The site on this target, an OmpR/PhoB-type domain-containing protein from Bacteroidota, mixes greasy side chains with amides and charges. A binder has to cover the former without burying the latter unpartnered. Structures and outcomes here are computed predictions and may not reflect real binding.

The target: MKAVANKITTKKKYMTIKLKLPLHKFNAFNTAVLQYIPSFLNSNRIDIRDLPEDSRERLSRRVLLSLVEGLHLNLQKLQLKNSENISIKMSEAECIALFYLLRNIPIQAGDIFTYSIINQCIQDIHRLLIQPSYNQQASSIFKLLN

The starting 84-residue minibinder: SLLGQLYRNMKGQFTPEQQEVLLELIREAEREFPDEEDQLNAFFNSLYDFLHEEEGMSPEEAKRLVNQIHREFMRALEEERRRQ

In silico complex, binder last:
Amino acid sequence: MKAVANKITTKKKYMTIKLKLPLHKFNAFNTAVLQYIPSFLNSNRIDIRDLPEDSRERLSRRVLLSLVEGLHLNLQKLQLKNSENISIKMSEAECIALFYLLRNIPIQAGDIFTYSIINQCIQDIHRLLIQPSYNQQASSIFKLLN
Amino acid sequence: SLLGQLYRNMKGQFTPEQQEVLLELIREAEREFPDEEDQLNAFFNSLYDFLHEEEGMSPEEAKRLVNQIHREFMRALEEERRRQ
Repeated sequence: MKAVANKITTKKKYMTIKLKLPLHKFNAFNTAVLQYIPSFLNSNRIDIRDLPEDSRERLSRRVLLSLVEGLHLNLQKLQLKNSENISIKMSEAECIALFYLLRNIPIQAGDIFTYSIINQCIQDIHRLLIQPSYNQQASSIFKLLN
Repeated sequence: SLLGQLYRNMKGQFTPEQQEVLLELIREAEREFPDEEDQLNAFFNSLYDFLHEEEGMSPEEAKRLVNQIHREFMRALEEERRRQ
């Protein structure tokens, strides 16, 4: 009886994805991302002008830009927090946009500290996005192996 | 292996006790990731945590040392490439 009730409650919920970083790692991450976002937005706005107005690609790029603009505001607000750990809360769509953004950040020579943090975030997001349910991750893996 | 080369390059800056920790961090990175670039990133991320959290370095000192270790390693790799 309890198993049936749990299935009903989870199938209609949109996933909220959370990345948690210690303050000093968050600051390096956020500095790099905030520096890149303006050039990312500008480049994509220019590229969009050359696409047919009703094309699927133009629509997809406008959605991506809107999500990245929202991320920009969220990360600027989080920049003001003074906590031992910072949590970045996102919808699935925002998390996909962040994943795409992070994979495109130009790597700065001589800053493995920042690059290793960005790469860890890419890996963490990838693991979360390929799983059917964040709340049932350990349970699902166990059943698959048995 | 890439992390084996890194260890030989960097170990002289550390005490024998610290070197044992470095080897464990390397084994953890190699266990977690098959790709050498991912291993390198995982190692440096863990090295920062070791330097800051266990060795008591400030965040700025630990960041500088991590970046210095990587820069010196990349320089050594480039020098070896040029000689060949």

The site comprises target residues His24 and Lys25 on one helix, and Gly110 to Arg127 along a loop and another helix. Every mutation is in the binder and is judged against the parent sequence, meaning the best design so far.

Trial 1 mutates Phe33 to Ile, Asn45 to Leu and His70 to Gln. The originals rest on target Gln123, hydrogen-bond to Lys25 and touch Ile112, respectively. The combination sharply weakens predicted affinity. No reliable pose emerges, and the three changes cannot be separated.

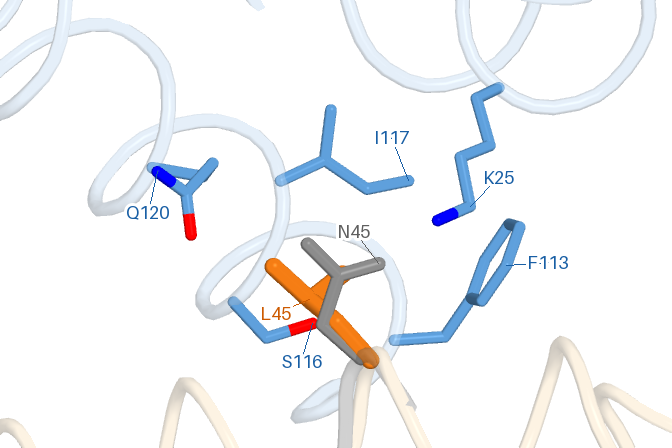
Asn45 to Leu overlaid on the parent pose near Lys25 and Ser116, with the old side chain gray, the new one orange and target residues blue. Each close-up shows one of several predicted models, with close polar atoms joined by dashes; only those that persist from model to model count as bonds in the text.

Trial 2 changes Asp38, which grazes target Asn119 and Gln123 from helix 3, to Glu. Predicted binding goes down steeply, with no dependable pose. Perhaps the longer acid cannot fit beside these amides.

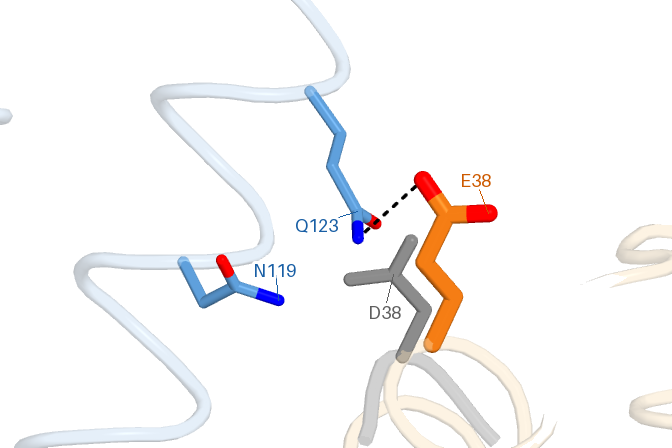
Asp38 to Glu beside target Asn119 and Gln123.

Trial 3 takes Lys63, lying against target Phe113 from helix 4, to Glu. The variant is modelled as a badly compromised binder with no settled position. Lysine's long chain may cover the ring, while a carboxylate could repel nearby target Asp111.

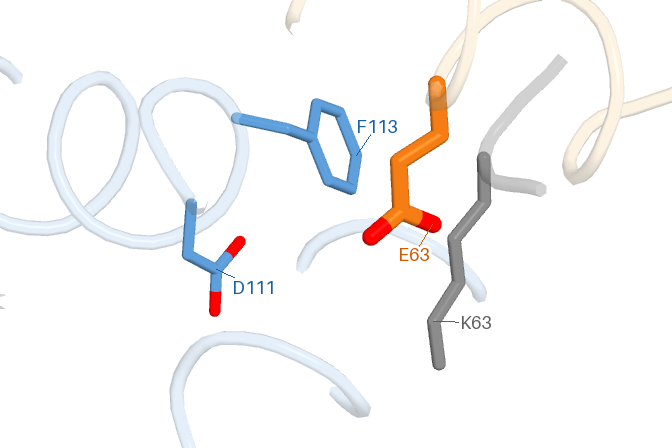
Lys63 to Glu near target Asp111 and Phe113.

Trial 4 combines Glu32 to Tyr, Phe44 to Tyr and Asp49 to Ala. The acids form salt bridges with target Arg127 and Lys25, respectively, and Phe44 contacts Ile112. This sequence is predicted to bind far more loosely and has no trustworthy pose. Removing both charge pairs is a plausible cause, though the added hydroxyl at 44 may contribute.

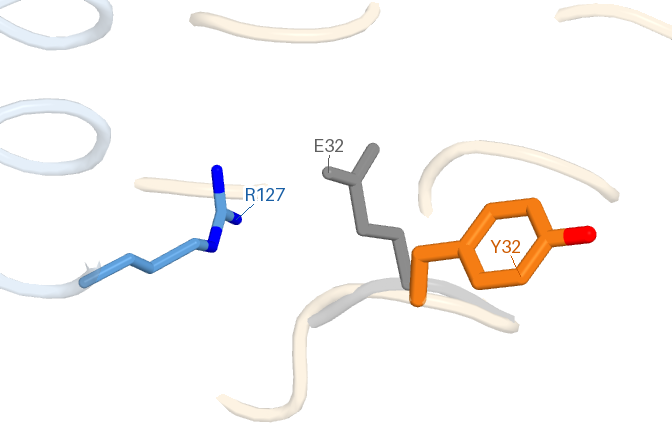
Glu32 to Tyr overlaid on the parent pose beside target Arg127.

Trial 5 mutates Phe44 to Met and Lys63 to Leu, at the contacts with target Ile112 and Phe113. The pair strongly disfavors computed binding, and the model cannot place the binder with confidence. Both replacements are hydrophobic, so greasiness alone seems insufficient.

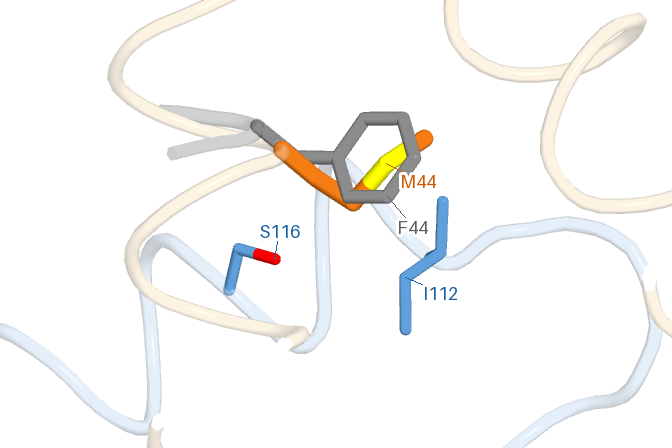
Phe44 to Met near target Ile112 and Ser116.

Trial 6 changes Phe33, the loop residue against target Gln123, to His. This weakens predicted affinity. Histidine hardly reaches Gln123, and binder Glu32 loses its salt bridge to Arg127, suggesting that the phenyl ring helps position its neighbor.

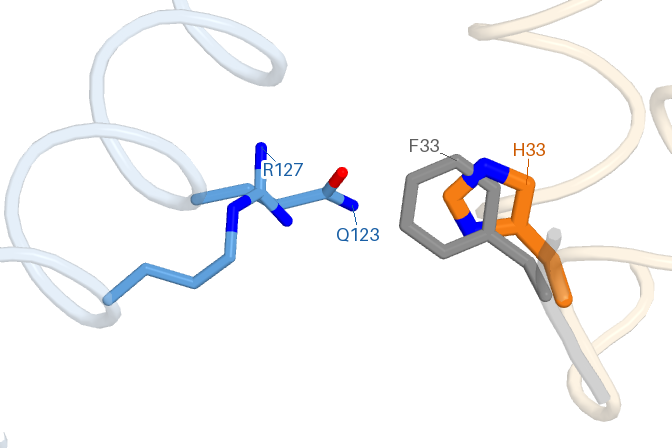
Phe33 to His near target Gln123 and Arg127.

Trial 7 lengthens Asp49, the partner of target Lys25, to Glu. Expected binding drops sharply, and no credible pose remains. The charge is unchanged, so reach and geometry probably matter here.

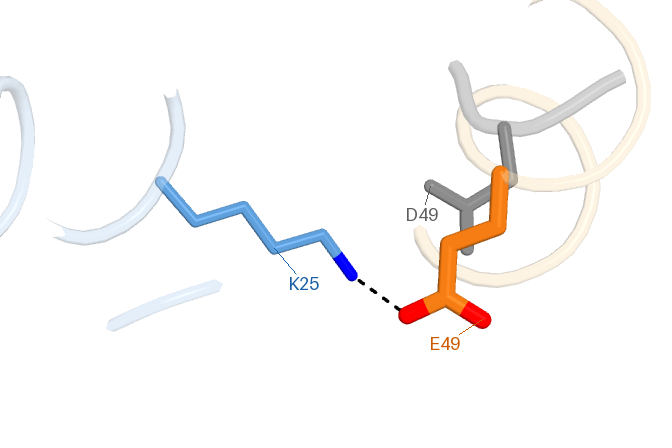
Asp49 to Glu beside target Lys25.

Trial 8 turns Glu37, hydrogen-bonded to target Tyr115, into Gln. The model treats this variant as a poorer binder. Glutamine only brushes the tyrosine, perhaps because a neutral amide is a weaker acceptor than a carboxylate.

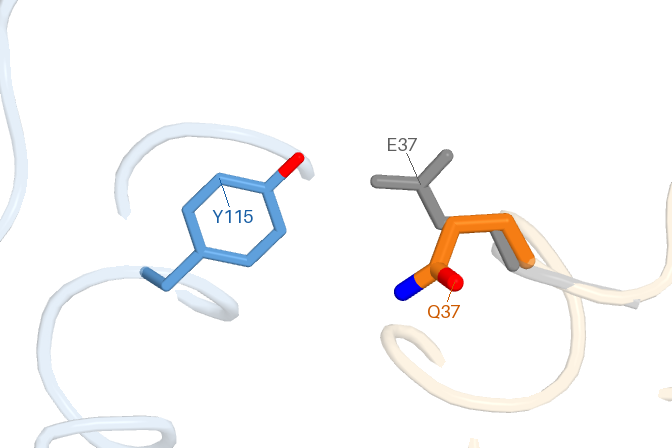
Glu37 to Gln beside target Tyr115.

Trial 9 mutates Asp38, with its faint contacts to target Asn119 and Gln123, to Asn. The sequence is predicted to bind more tightly and becomes the parent. Asn38 hydrogen-bonds to Asn119. Unlike Asp or Glu, it can donate as well as accept, which likely suits an amide partner.

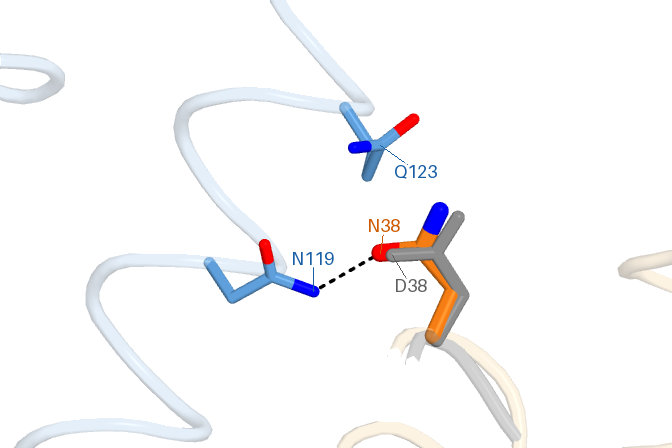
Asp38 to Asn beside target Asn119 and Gln123.

Trial 10 changes Arg8, on helix 1 and without steady target contact, to Glu. The mutation disfavors predicted binding. Glu8 also stays clear of the target, and binder Asn38 gains a contact with Gln123, so the contacts do not explain the loss.

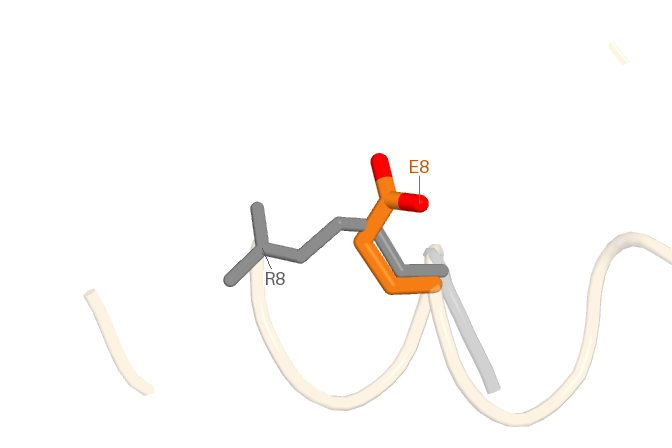
Arg8 to Glu, with no target residue close enough to draw.

Trial 11 replaces Asp49, still paired with target Lys25, with Gln. Computed affinity is much weaker, and the pose is uncertain. Glutamine lacks both the charge and the short reach that this pairing seems to need.

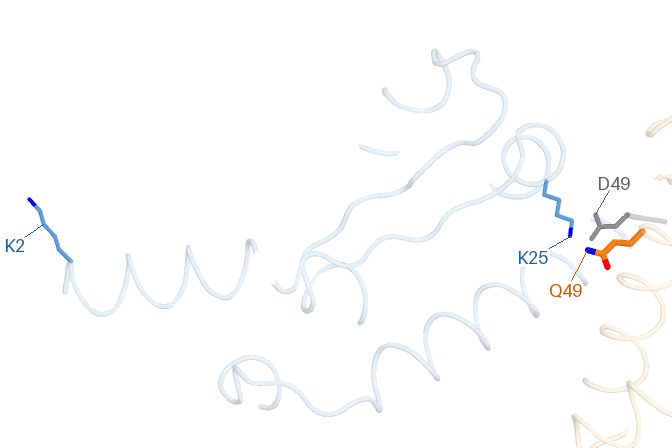
Asp49 to Gln near target Lys2 and Lys25.

Trial 12 brings Asn45 to Tyr, Tyr48 to His and Val66 to Ile. Asn45 hydrogen-bonds to target Lys25, Tyr48 leans on Lys25 and Phe113, and Val66 skims Ile112 and Phe113. Predicted binding goes up, and all three mutations are carried forward. Tyr45 keeps the hydrogen bond while lying across Lys25, Ser116, Ile117 and Gln120. His48 retains Phe113, and Ile66 fits against Ile112 and Phe113. Fuller surface coverage is the likely reason, though no single mutation can be credited.

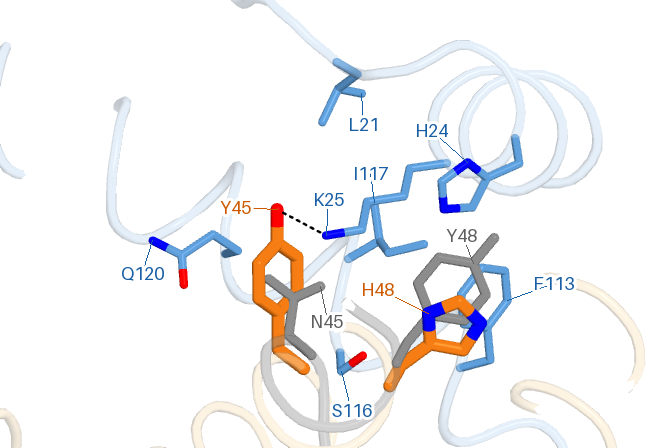
Asn45 to Tyr and Tyr48 to His around target Lys25, Phe113, Ser116, Ile117 and Gln120.

Trial 13 swaps Asp49, bridged to target Lys25, for Pro. The variant is a far poorer binder in the model. Proline scarcely meets Lys25, offers no charge and may also distort helix 3.

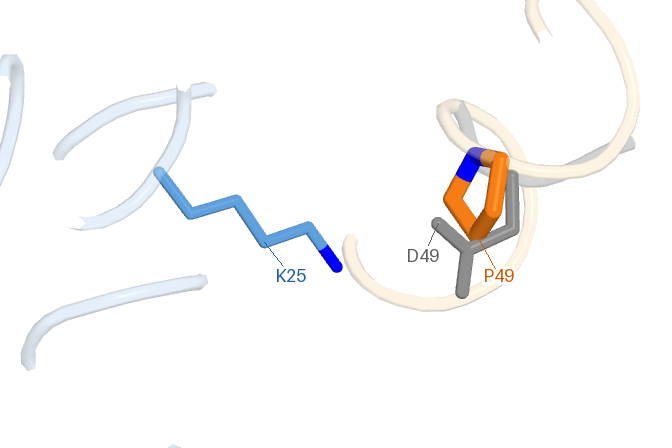
Asp49 to Pro beside target Lys25.

Trial 14 mutates Phe33 to Val and Ile66 to Thr, which respectively contact target Gln123 and the Ile112/Phe113 patch. The sequence is expected to bind much more loosely. Val33 has no lasting contact, and Thr66 only grazes Ile112. Elsewhere, binder Glu32 loses Arg127, Glu37 loses its hydrogen bond to Tyr115, and Asn41 loses Ser116. The broken salt bridge echoes trial 6, again suggesting that Phe33 supports this end of the interface.

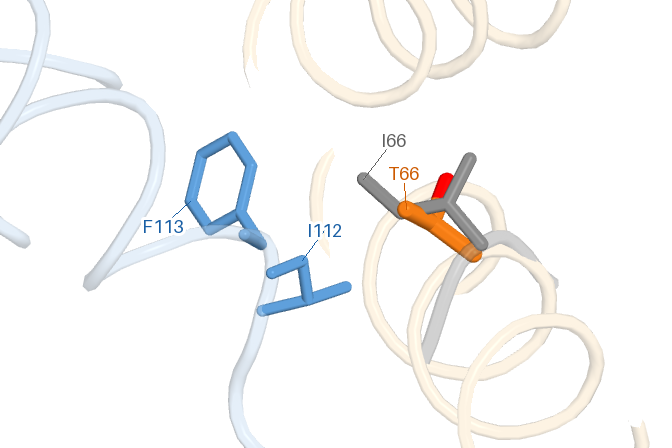
Ile66 to Thr near target Ile112 and Phe113.

Trial 15 changes Glu37 to Asp and Asn41 to Ala. Glu37 hydrogen-bonds to target Tyr115, while Asn41 sits against Tyr115, Ser116 and Asn119. Together the mutations favor predicted binding, and both join the parent sequence. Asp37 has only slight contact with Tyr115, and Ala41 keeps Tyr115 and Asn119. Fewer contacts do not explain a gain, but alanine may stabilize the helix or let it sit closer, offsetting a hydrogen bond whose loss seemed costly in trial 8.

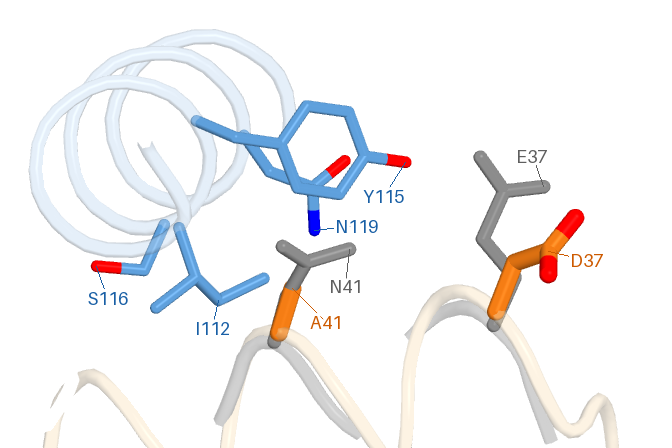
Asn41 to Ala and Glu37 to Asp near target Tyr115, Ser116 and Asn119.

Trial 16 pairs Ile66 to Thr with His70 to Tyr. Both originals touch target Ile112, and Ile66 also touches Phe113. Predicted affinity stays about as it is, so the parent is retained. Thr66 again makes little contact, but Tyr70 covers Gly110 and Ile112, binder Arg71 reaches Gly110, and binder Asn67 gains a hydrogen bond to Asp111. These gains may balance the lost packing.

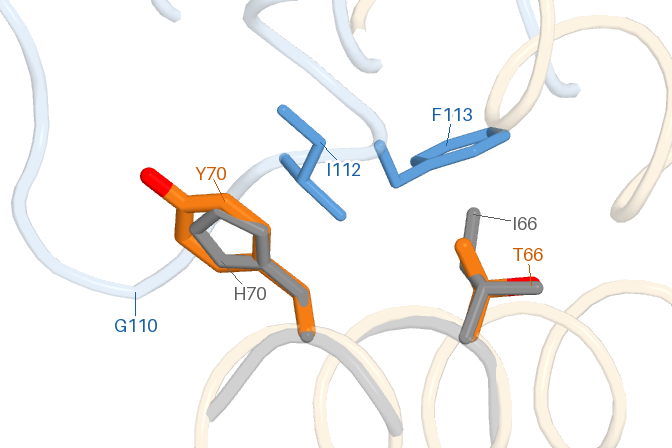
His70 to Tyr and Ile66 to Thr near target Gly110, Ile112 and Phe113.

Trial 17 mutates Ala41, against target Tyr115 and Asn119, to Lys, and Pro59, against target His24, to Leu. Modelled binding goes down steeply. The binder adopts a different pose, with Lys41 on target Leu80 and Leu59 on target Glu69. Lysine may be too large for the original site, although the proline change could also be responsible.

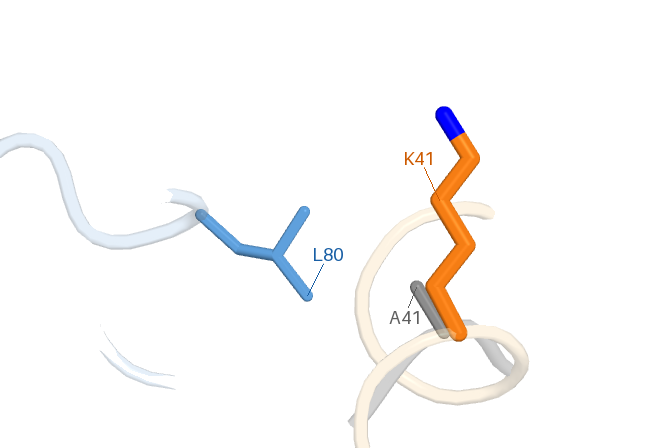
Ala41 to Lys near target Leu80, with the parent overlaid on the variant's pose.

The best design overall comes from trial 15. It has a confidently modelled interface and is predicted to bind far better than the start, carrying Glu37 to Asp, Asp38 to Asn, Asn41 to Ala, Asn45 to Tyr, Tyr48 to His and Val66 to Ile.

Its sequence: SLLGQLYRNMKGQFTPEQQEVLLELIREAEREFPDEDNQLAAFFYSLHDFLHEEEGMSPEEAKRLINQIHREFMRALEEERRRQ

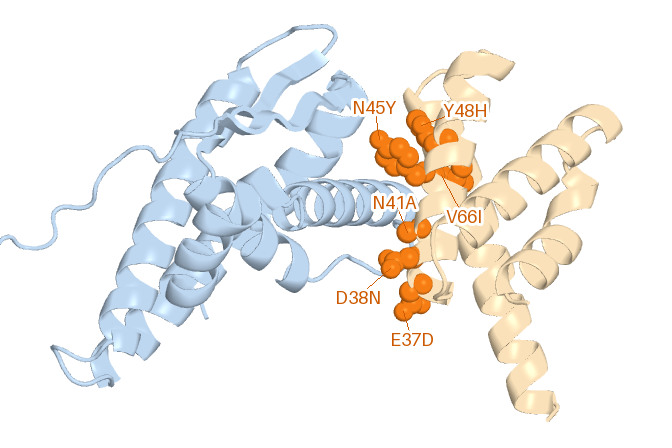
The final complex, with the target pale blue, the binder pale orange and side chains that differ from the start as orange spheres.

The predictions favor a binder that covers target Ile112 and Phe113, here using Phe44, His48, Lys63, Ile66 and His70, while Asn67 hydrogen-bonds to their backbone. They also favor acids facing the flanking positive charges: a short Asp49 for target Lys25, and Glu32, apparently supported by Phe33, for target Arg127.

Along the target helix, the preferred side chains are a short neutral amide at binder position 38, which bonds to Asn119 and Gln123 in the final design, a small residue at 41 against Tyr115, and a tyrosine at 45 spanning Lys25 to Gln120. The last two are supported only in combination with other mutations.

The changes to avoid, on these predictions, are replacing Asp49 even with Glu, putting Glu at 38 or 63, shrinking Phe33, and probably adding bulk at 41.